# Fitting a minibinder to a polar site on a DNA repair enzyme

A surface rich in serine, asparagine and lysine poses an awkward chemical problem. Its polar groups are already well served by water, so a binder must replace each hydrogen bond it displaces while finding scattered nonpolar surface to pack against. Such was the site on the G/U mismatch-specific uracil-DNA glycosylase from Methylobacillus, built largely from loops.

Target sequence: MPQQHMLVHSFPPAITPGCRVLILGSMPGKRSLEMQAYYAHPQNLFWPFITHLFNIPPESGYQERLRLLNQQHIGIWDVLKECVRTSSLDGDIEETSIVANDFSALFMQFPHIRHIFFNGSKAEQAFRRHVLKRQIIPAHLHYHKLPSTSPANASIKKEHKLAQWQQIISAIDG

Starting minibinder, 66 residues: MKIWEVKGYYVVLEEDDGDEFYAVFDENGNQVAVFDADSFKSPEDIDFDDYELYYEDGLYYAVKKQ

Folding the sequences together gives this model.
């Protein structure tokens, strides 16, 4: 089987000027890239958690869910802009291919963001290595890590993950 | 896509948002479990008898037995 390298690009941010909270993943997964939609894997808990926490009808279409999320002052993006993945058996990101999104520019355009929530440890690690170390980032931001909404980590109950995700509600007002 | 056959189960390596996991299917093609891929060197190392496997609230759980 020939080894293949696939260049992967993340999505544009889904943010409006009134957003106070920004939720960051590391990079869209395969299902999300195929569907061209954030958190599209059927077993990903992001949309179940968001629709529960904010009383959004679960049957709402994807664009409506984004609009309602922004109406709650919450934006979403990913840390990585592009990277190379090995396509065969492991899906690993080639570390030297990583290009991060421009967060310095983002925070200038959206100055009301005060809280950054990382969806999982990989998002936090990517931000520390490729953003905080290399870009000028405002000092007033507060950083939080949440348990990943991906299907992995099957030893932790959904209700415990949701309890941690409830932190975003408090951050909207702070 | 790579599929392992392990002790009567079919195991597929999947990825979501940078997290790798093993999706486990029975002989009829029904998903019965998810395991964190970082917990095993290979799907052949999974001892299914050590885990309670169940589905609850839209999630597959693999909880190690006492």
């Amino acid at each position: 089987m020939p080894q293949q390298h696939m260049l992967v690009h993340s999505f544009p941010p889904a943010i409006t000027p009134g957003c106070r909270v920004l939720i960051l993943g590391s990079m869209p997964g395969k299902r999300s890239l195929e569907m061209q939609a954030y958190y599209a894997h059927p077993q990903n808990l992001f949309w179940p958690f968001i629709t529960h926490l904010f009383n959004i009808p679960p049957e709402s279409g994807y664009q409506e869910r984004l609009r309602l999320l922004n109406q709650q002052h919450i934006g979403i993006w990913d840390v990585l802009k592009e990277c190379v993945r090995t396509s065969s058996l492991d899906g690993d990101i080639e570390e030297t291919s990583i290009v991060a999104n421009d967060f310095s520019a983002l925070f200038m355009q959206f100055p009301h963001i005060r809280h950054i929530f990382f969806n999982g440890s990989k998002a936090e690690q990517a931000f520390r290595r490729h953003v905080l170390k290399r870009q000028i980032i405002p000092a007033h931001l507060h950083y939080h890590k949440l348990p990943s909404t991906s299907p992995a980590n099957a030893s932790i109950k959904k209700e415990h993950k949701l309890a941690q995700w409830q932190q975003i509600i408090s951050a909207i007002d702070g | 896509m790579k599929i392992w056959e392990v002790k009567g189960y079919y195991v597929v390596l999947e990825e979501d948002d940078g997290d790798e996991f093993y999706a486990v299917f029975d002989e009829n093609g029904n998903q019965v479990a998810v395991f964190d891929a970082d917990s095993f060197k290979s799907p052949e190392d999974i001892d299914f008898d050590d885990y309670e496997l169940y589905y609850e609230d839209g999630l597959y759980y693999a909880v190690k037995k006492q």

All structures and outcomes here came from a model's predictions, and none was measured. Each step made two swaps in the template, the best design up to that point.

At the start, the binder's acidic stretch from Glu14 to Glu20 formed a turn between strands 2 and 3, beside the target's His41, Asn44 and Ser150. The binder's strand 6 lay along the target's Gln43, Leu45, Lys157 and Lys158.

## The acidic turn and strand 6

With D16N/Y61V, the binder's predicted hold on the target loosened sharply, and no reliable complex emerged. Asp16 had hydrogen-bonded to the target's Asn44 amid His41, Ser150 and Pro151, while Tyr61 had rested on the target's Lys157. Losing either the charge or the ring could have been responsible.

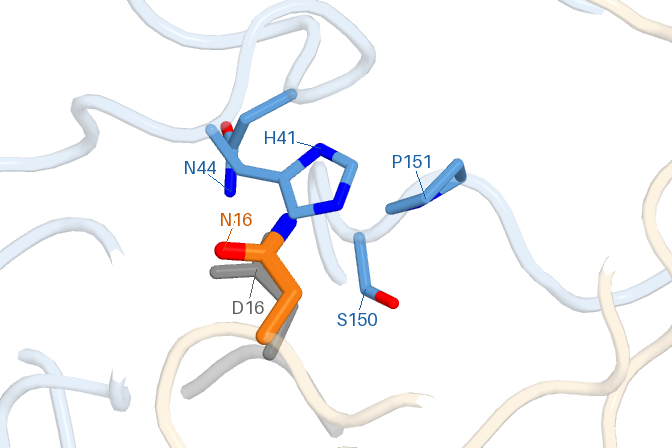
D16N near the target's His41, Asn44, Ser150 and Pro151, with the old side chain gray, the new one orange and target residues blue. Each close-up shows one of several predicted models, with close polar atoms joined by dashes; the text follows the consensus of the predictions, so the two can differ.

As a variant of the template, E20Q/E56I was a weaker predicted binder. Gln20 removed a negative charge near the target's Asp92 and bonded to the backbone of its Asp90, and neither residue at position 56 made lasting contact. The binder's Tyr60 slipped off the target's Gln43, which may have outweighed the electrostatic relief.

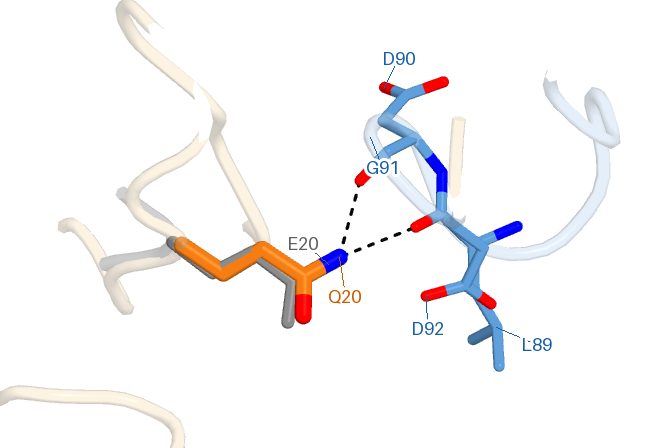
E20Q beside the target's Leu89, Asp90 and Asp92.

Against the target, L59N/Y61F made for a far better predicted binder and became the template. Like leucine, Asn59 lay against the target's Leu45, but its amide also bonded to the backbone of Gln43. Phe61 gave up tyrosine's hydrogen bond to the target's Lys158 backbone and spread across Ala154, Ile156, Lys157 and Lys158. Both plausibly helped, since lysine's hydrocarbon stem offers a ring useful surface.

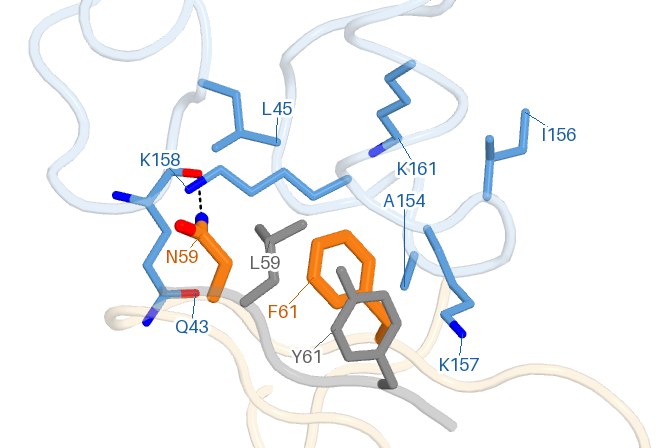
L59N/Y61F among the target's Gln43, Leu45, Ile156, Lys157 and Lys158.

## Around the tip of the turn

With G18Y/F21I, the modelled hold became much looser, leaving no dependable pose. Gly18 had bonded through its backbone to the target's Lys122, and Phe21 had covered the target's Pro151 and Ala152. Tyrosine may have crowded a turn suited to glycine, or isoleucine may have been a poor substitute for the flat ring.

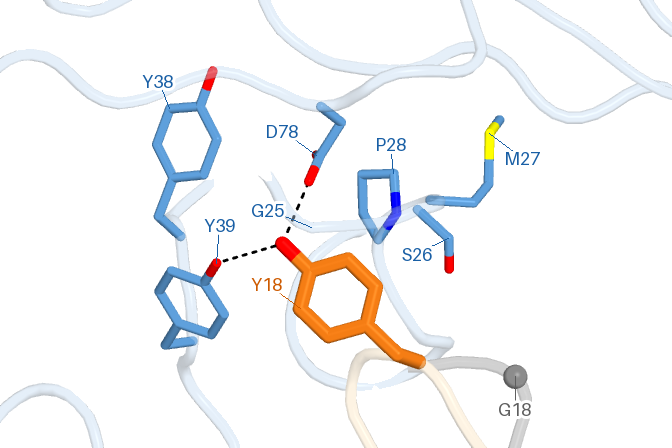
G18Y near the target's Ser26, Met27, Pro28 and Tyr39.

E14Y/D19E was a much weaker binder in the prediction, again without a settled pose. Glu14 had hydrogen-bonded to the target's His41, and Asp19 had formed a salt bridge with its Lys122. Glutamate preserved the charge at position 19, making the tyrosine the more drastic change, though the pair could not be separated.

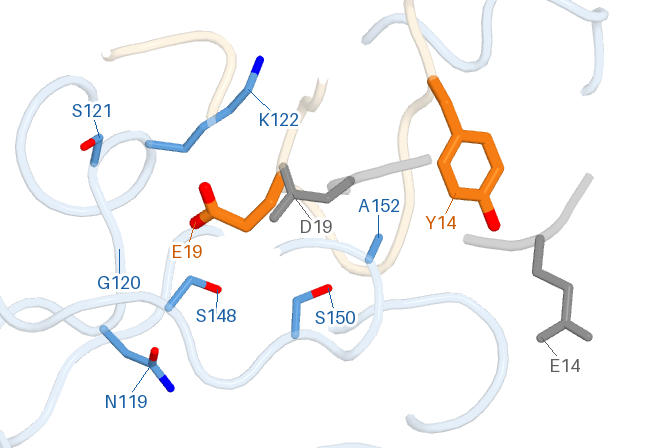
E14Y/D19E, with the target's Lys122, Ser148 and Ser150 drawn.

D17Q/E20T made for a better predicted binder and was carried forward. Gln17 retained aspartate's contacts with the target's Tyr39 and Asn44, and added hydrogen bonds to Thr149 and the Ser150 backbone. Its longer reach and ability to donate as well as accept probably suited this pocket. Thr20 withdrew an acid from the target's Asp90 and only grazed Leu89 and Ala152.

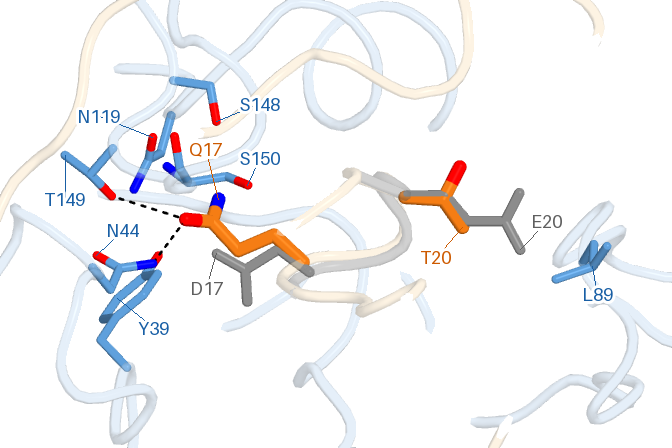
D17Q/E20T with the target's Tyr39, Asn44, Leu89, Thr149 and Ser150.

## The flanks near the target's Leu89 and Lys157

With T20V/Y54Q, the computed hold slackened greatly. Val20 put a nonpolar group against the target's Asp90, and Gln54 merely brushed the target's Lys157, where tyrosine had packed. The binder's Gln17 also shifted, losing its bond to the target's Asn44, so the damage may have extended into the pocket.

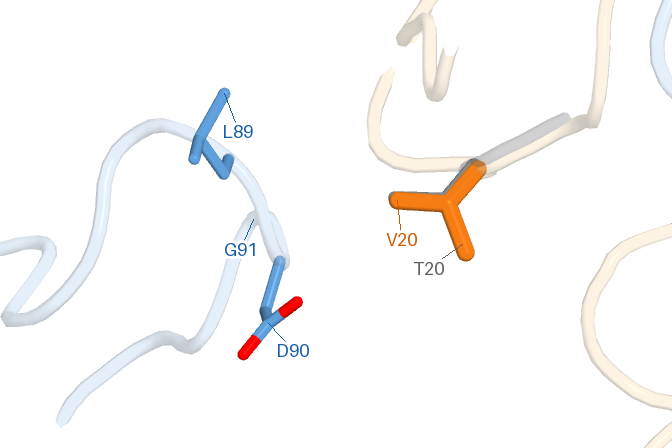
T20V beside the target's Leu89, Asp90 and Gly91.

As a variant of the template, N59E/F61Y was predicted to bind far more weakly. Glu59 still touched the target's Leu45 but lost the bond to the Gln43 backbone, as expected if that bond needed a donor. Tyr61 regained its bond to the target's Lys158 backbone but left Ala154 and Ile156, and the binder's Ala62 lost its backbone pairing with Ala154.

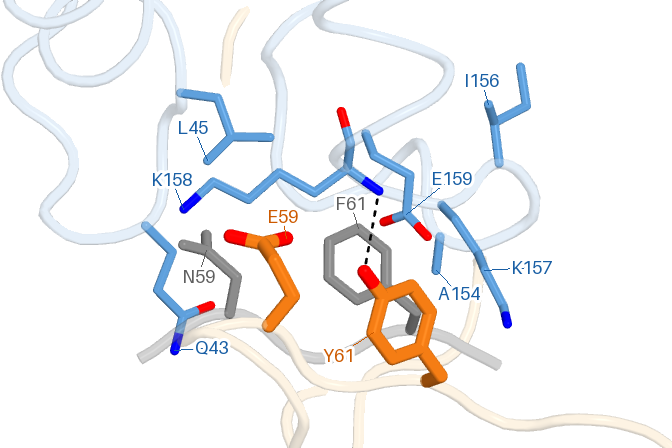
N59E/F61Y with the target's Gln43, Leu45, Ala154, Ile156 and Lys158.

L13V/E56K made for a much worse binder in the model. Val13 still met the target's Leu89, as leucine had. Glu56 had by then settled against the target's Lys158, whereas Lys56 found no partner, perhaps through charge repulsion. The binder's Tyr54 and Asn59 also lost their respective contacts with the target's Lys157 and Gln43.

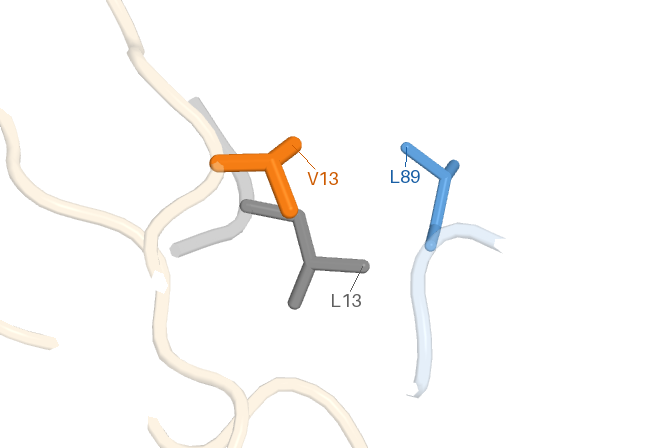
L13V beside the target's Leu89.

## Facing the target's Gln43 and Asn44

With D16E/Y54K, the predicted hold weakened drastically, and no convincing complex formed. Asp16 had bonded to the target's Asn44 and, through its backbone, to Ser150. A longer acid might have strained that fit, while Lys54 replaced a ring lying on the target's Lys157 with a like charge.

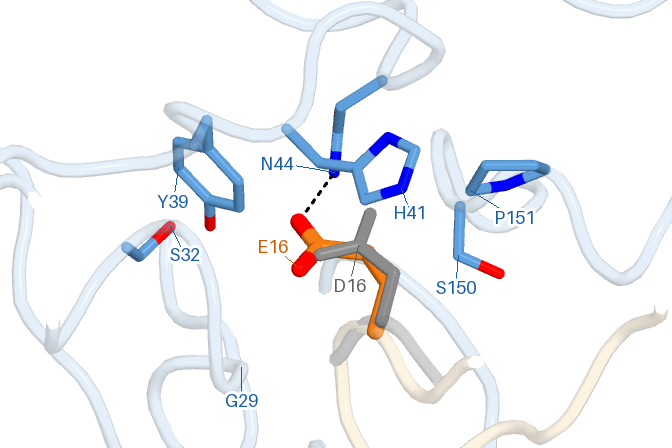
D16E near the target's His41, Asn44, Ser150 and Pro151.

Q17I/Y60I was a far weaker predicted binder than the template. Ile17 still lay against the target's Tyr39 and Ser150, but its hydrocarbon side chain could not reproduce glutamine's bonds to Asn44, Thr149 and Ser150. Ile60 lost tyrosine's contact with the target's Gln43. Filling the pocket was apparently not enough, although either swap could have done the harm.

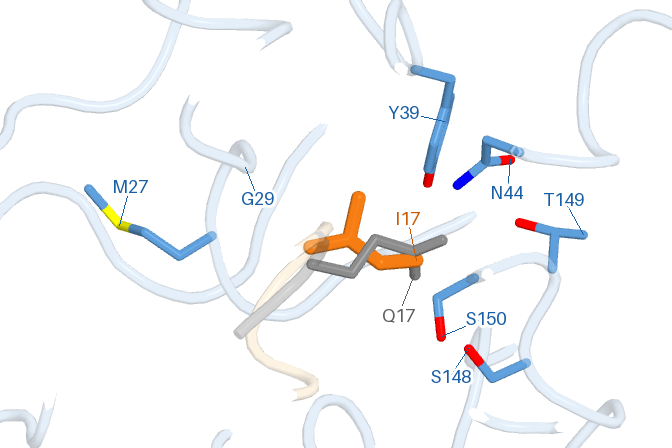
Q17I among the target's Tyr39, Asn44, Thr149 and Ser150.

Against the target, Y54V/Y60L made for a far worse computed binder, with no trustworthy pose. The two tyrosines had rested on the target's Lys157 and Gln43, respectively. Both replacements were hydrophobic, suggesting that a ring's reach or flat face mattered in at least one place.

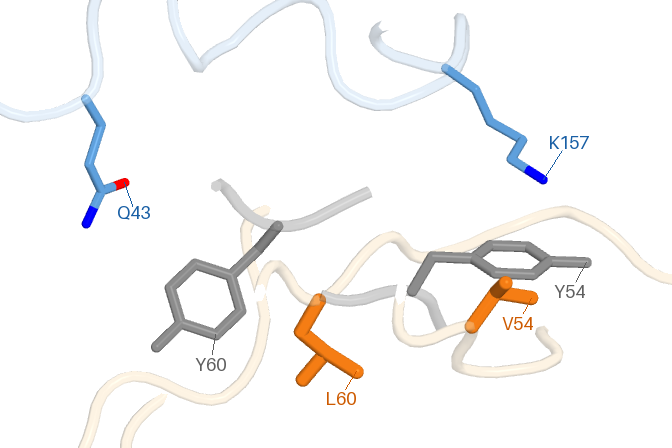
Y54V/Y60L laid onto the template's pose, beside the target's Gln43 and Lys157.

With D16T/E56D, the modelled hold loosened severely, and the binder could not be placed with confidence. Threonine removed the carboxylate facing the target's His41 and Asn44. Asp56 kept its charge but had less reach toward the target's Lys158. The first was the larger chemical change, and so the likelier cause.

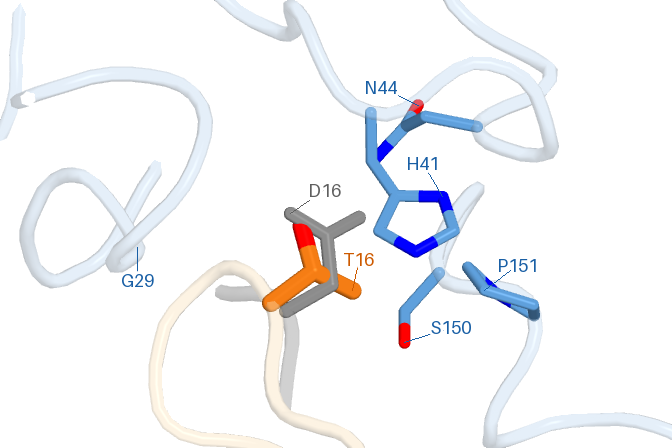
D16T near the target's His41, Asn44, Ser150 and Pro151.

## Along the target's loop from Ser148 to Ser155

As a variant of the template, K2Q/D36E was a weaker predicted binder. Gln2 lost lysine's contact with the target's Leu89. Where Asp36 had only skimmed the target's Ala152, Glu36 reached Asn153 and bonded to Ala154 and Ser155. The binder's Glu56 also came near the target's like-charged Glu159. These contacts did not clearly explain the decline.

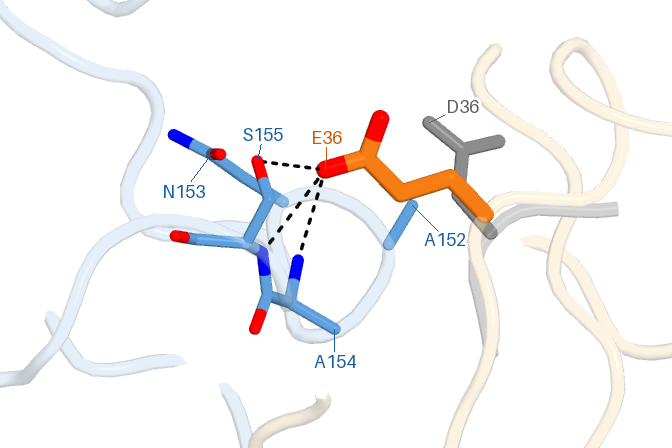
D36E along the target's Ala152, Asn153, Ala154 and Ser155.

D19E/D36N made for a better predicted binder and became the template. Glu19 stayed against the target's Lys122 but exchanged the salt bridge for a hydrogen bond to Ser148. Asn36 settled on the target's Ala152 and bonded to its backbone, plausibly because an amide can donate where a carboxylate cannot. The binder's Gln17 gained a bond to the target's Asn119. Glu19's place in this pair cast more suspicion on Tyr14 in the earlier one.

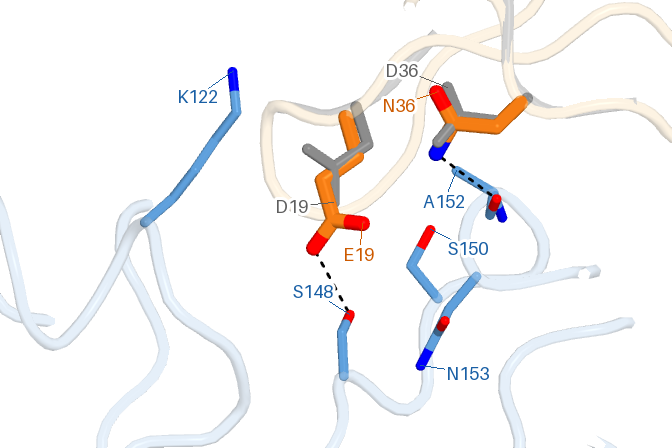
D19E/D36N with the target's Lys122, Ser148, Ser150 and Ala152.

With Q17A/E19R, the computed hold fell away steeply, and no credible pose remained. Alanine removed the amide linking the target's Asn44, Asn119, Thr149 and Ser150. Arginine brought a bulky positive group to a position beside the target's Lys122. Either could have dislodged the turn.

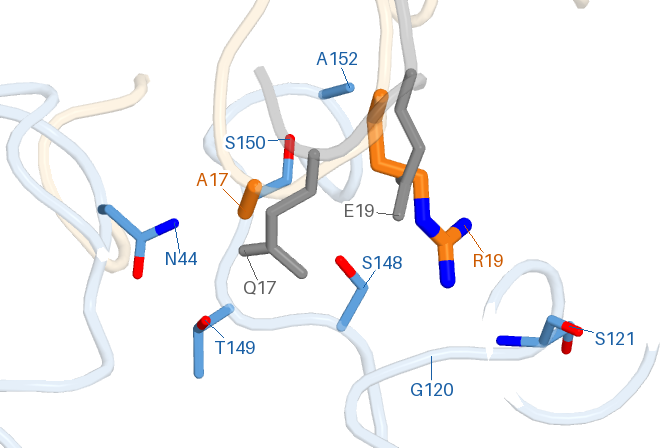
Q17A/E19R laid onto the template's pose, near the target's Asn44, Ser148, Thr149 and Ser150.

E14V/D16K was predicted to be a much weaker binder, also lacking a reliable pose. Valine could not keep Glu14's hydrogen bond to the target's His41, and lysine reversed Asp16's charge beside the target's Asn44. Stripping both acids probably left that polar patch poorly matched.

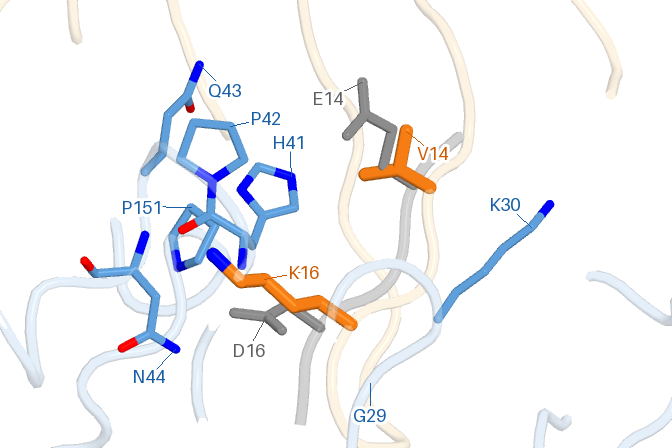
E14V/D16K laid onto the template's pose, near the target's His41, Gln43, Asn44 and Pro151.

Against the target, D16E/V34A made for a far worse predicted binder. This time Glu16 was modelled in place and kept aspartate's contacts. Ala34 scarcely reached the target's Ala154, on which valine had packed, and the binder's Phe21 and Val63 left the target's His41 and Lys157, respectively. Lost packing was a plausible cause, though a subtle cost of the longer acid remained possible.

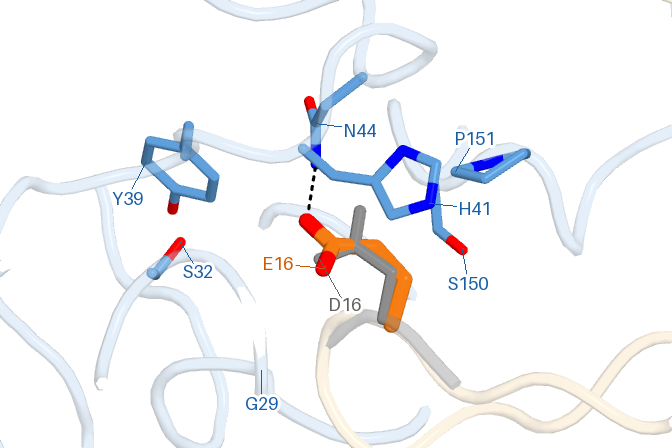
D16E among the target's Tyr39, His41, Asn44, Ser150 and Pro151.

With Q17D/F61Y, the predicted hold loosened greatly. Asp17 kept the target's Tyr39 and Asn44 but lost Asn119, Thr149 and Ser150. Tyr61 preserved phenylalanine's packing and added a bond to the target's Lys158 backbone, although the binder's Val63 left Lys157. The contacts pointed mainly to position 17, without clearing the tyrosine.

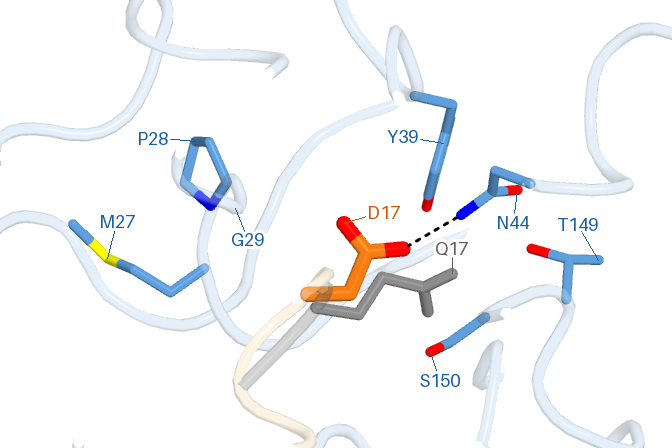
Q17D among the target's Tyr39, Asn44, Thr149 and Ser150.

## What this target wants

The best design combined L59N/Y61F, D17Q/E20T and D19E/D36N. It had a confidently modelled interface and was predicted to bind far better than the starting design.

Final sequence: MKIWEVKGYYVVLEEDQGETFYAVFDENGNQVAVFNADSFKSPEDIDFDDYELYYEDGNYFAVKKQ

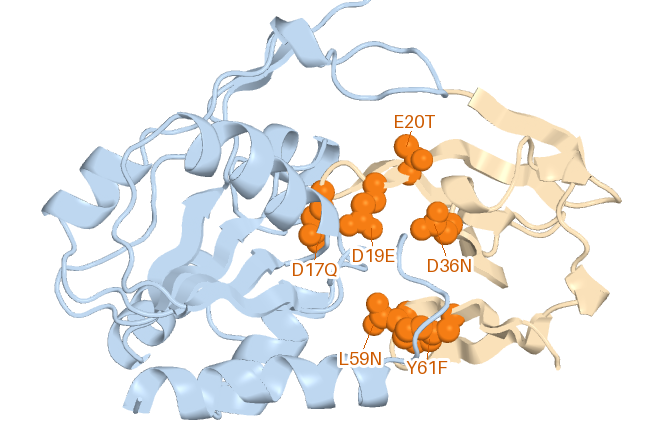
The whole final complex, with the target pale blue, the binder pale orange and side chains that differ from the start as orange spheres.

Because swaps always came in pairs, preferences at single positions remained inferences. In the binder's turn, the predictions favored Glu14 and Asp16 facing the target's His41 and Asn44, a long neutral amide at 17 for the polar pocket, glycine at 18, and an acid at 19 beside the target's Lys122 and Ser148. Position 20 did best as a small, neutral, polar threonine.

Elsewhere, they favored asparagine at the binder's positions 36 and 59, bonding to the target's backbone at Ala152 and Gln43. They also favored flat rings at 21, 54, 60 and 61, over the target's Pro151, Lys157, Gln43 and Ile156 to Lys158, with phenylalanine preferred at 61. The binder's Val34 supplied packing on the target's Ala154.

The predictions argued against replacing Asp16 or Gln17, trading rings for aliphatic side chains, and placing positive charges at 19, 54 or 56 near the target's lysines. They favored well-placed hydrogen bonds backed by close packing, and an extra polar contact alone was no guarantee of a better design.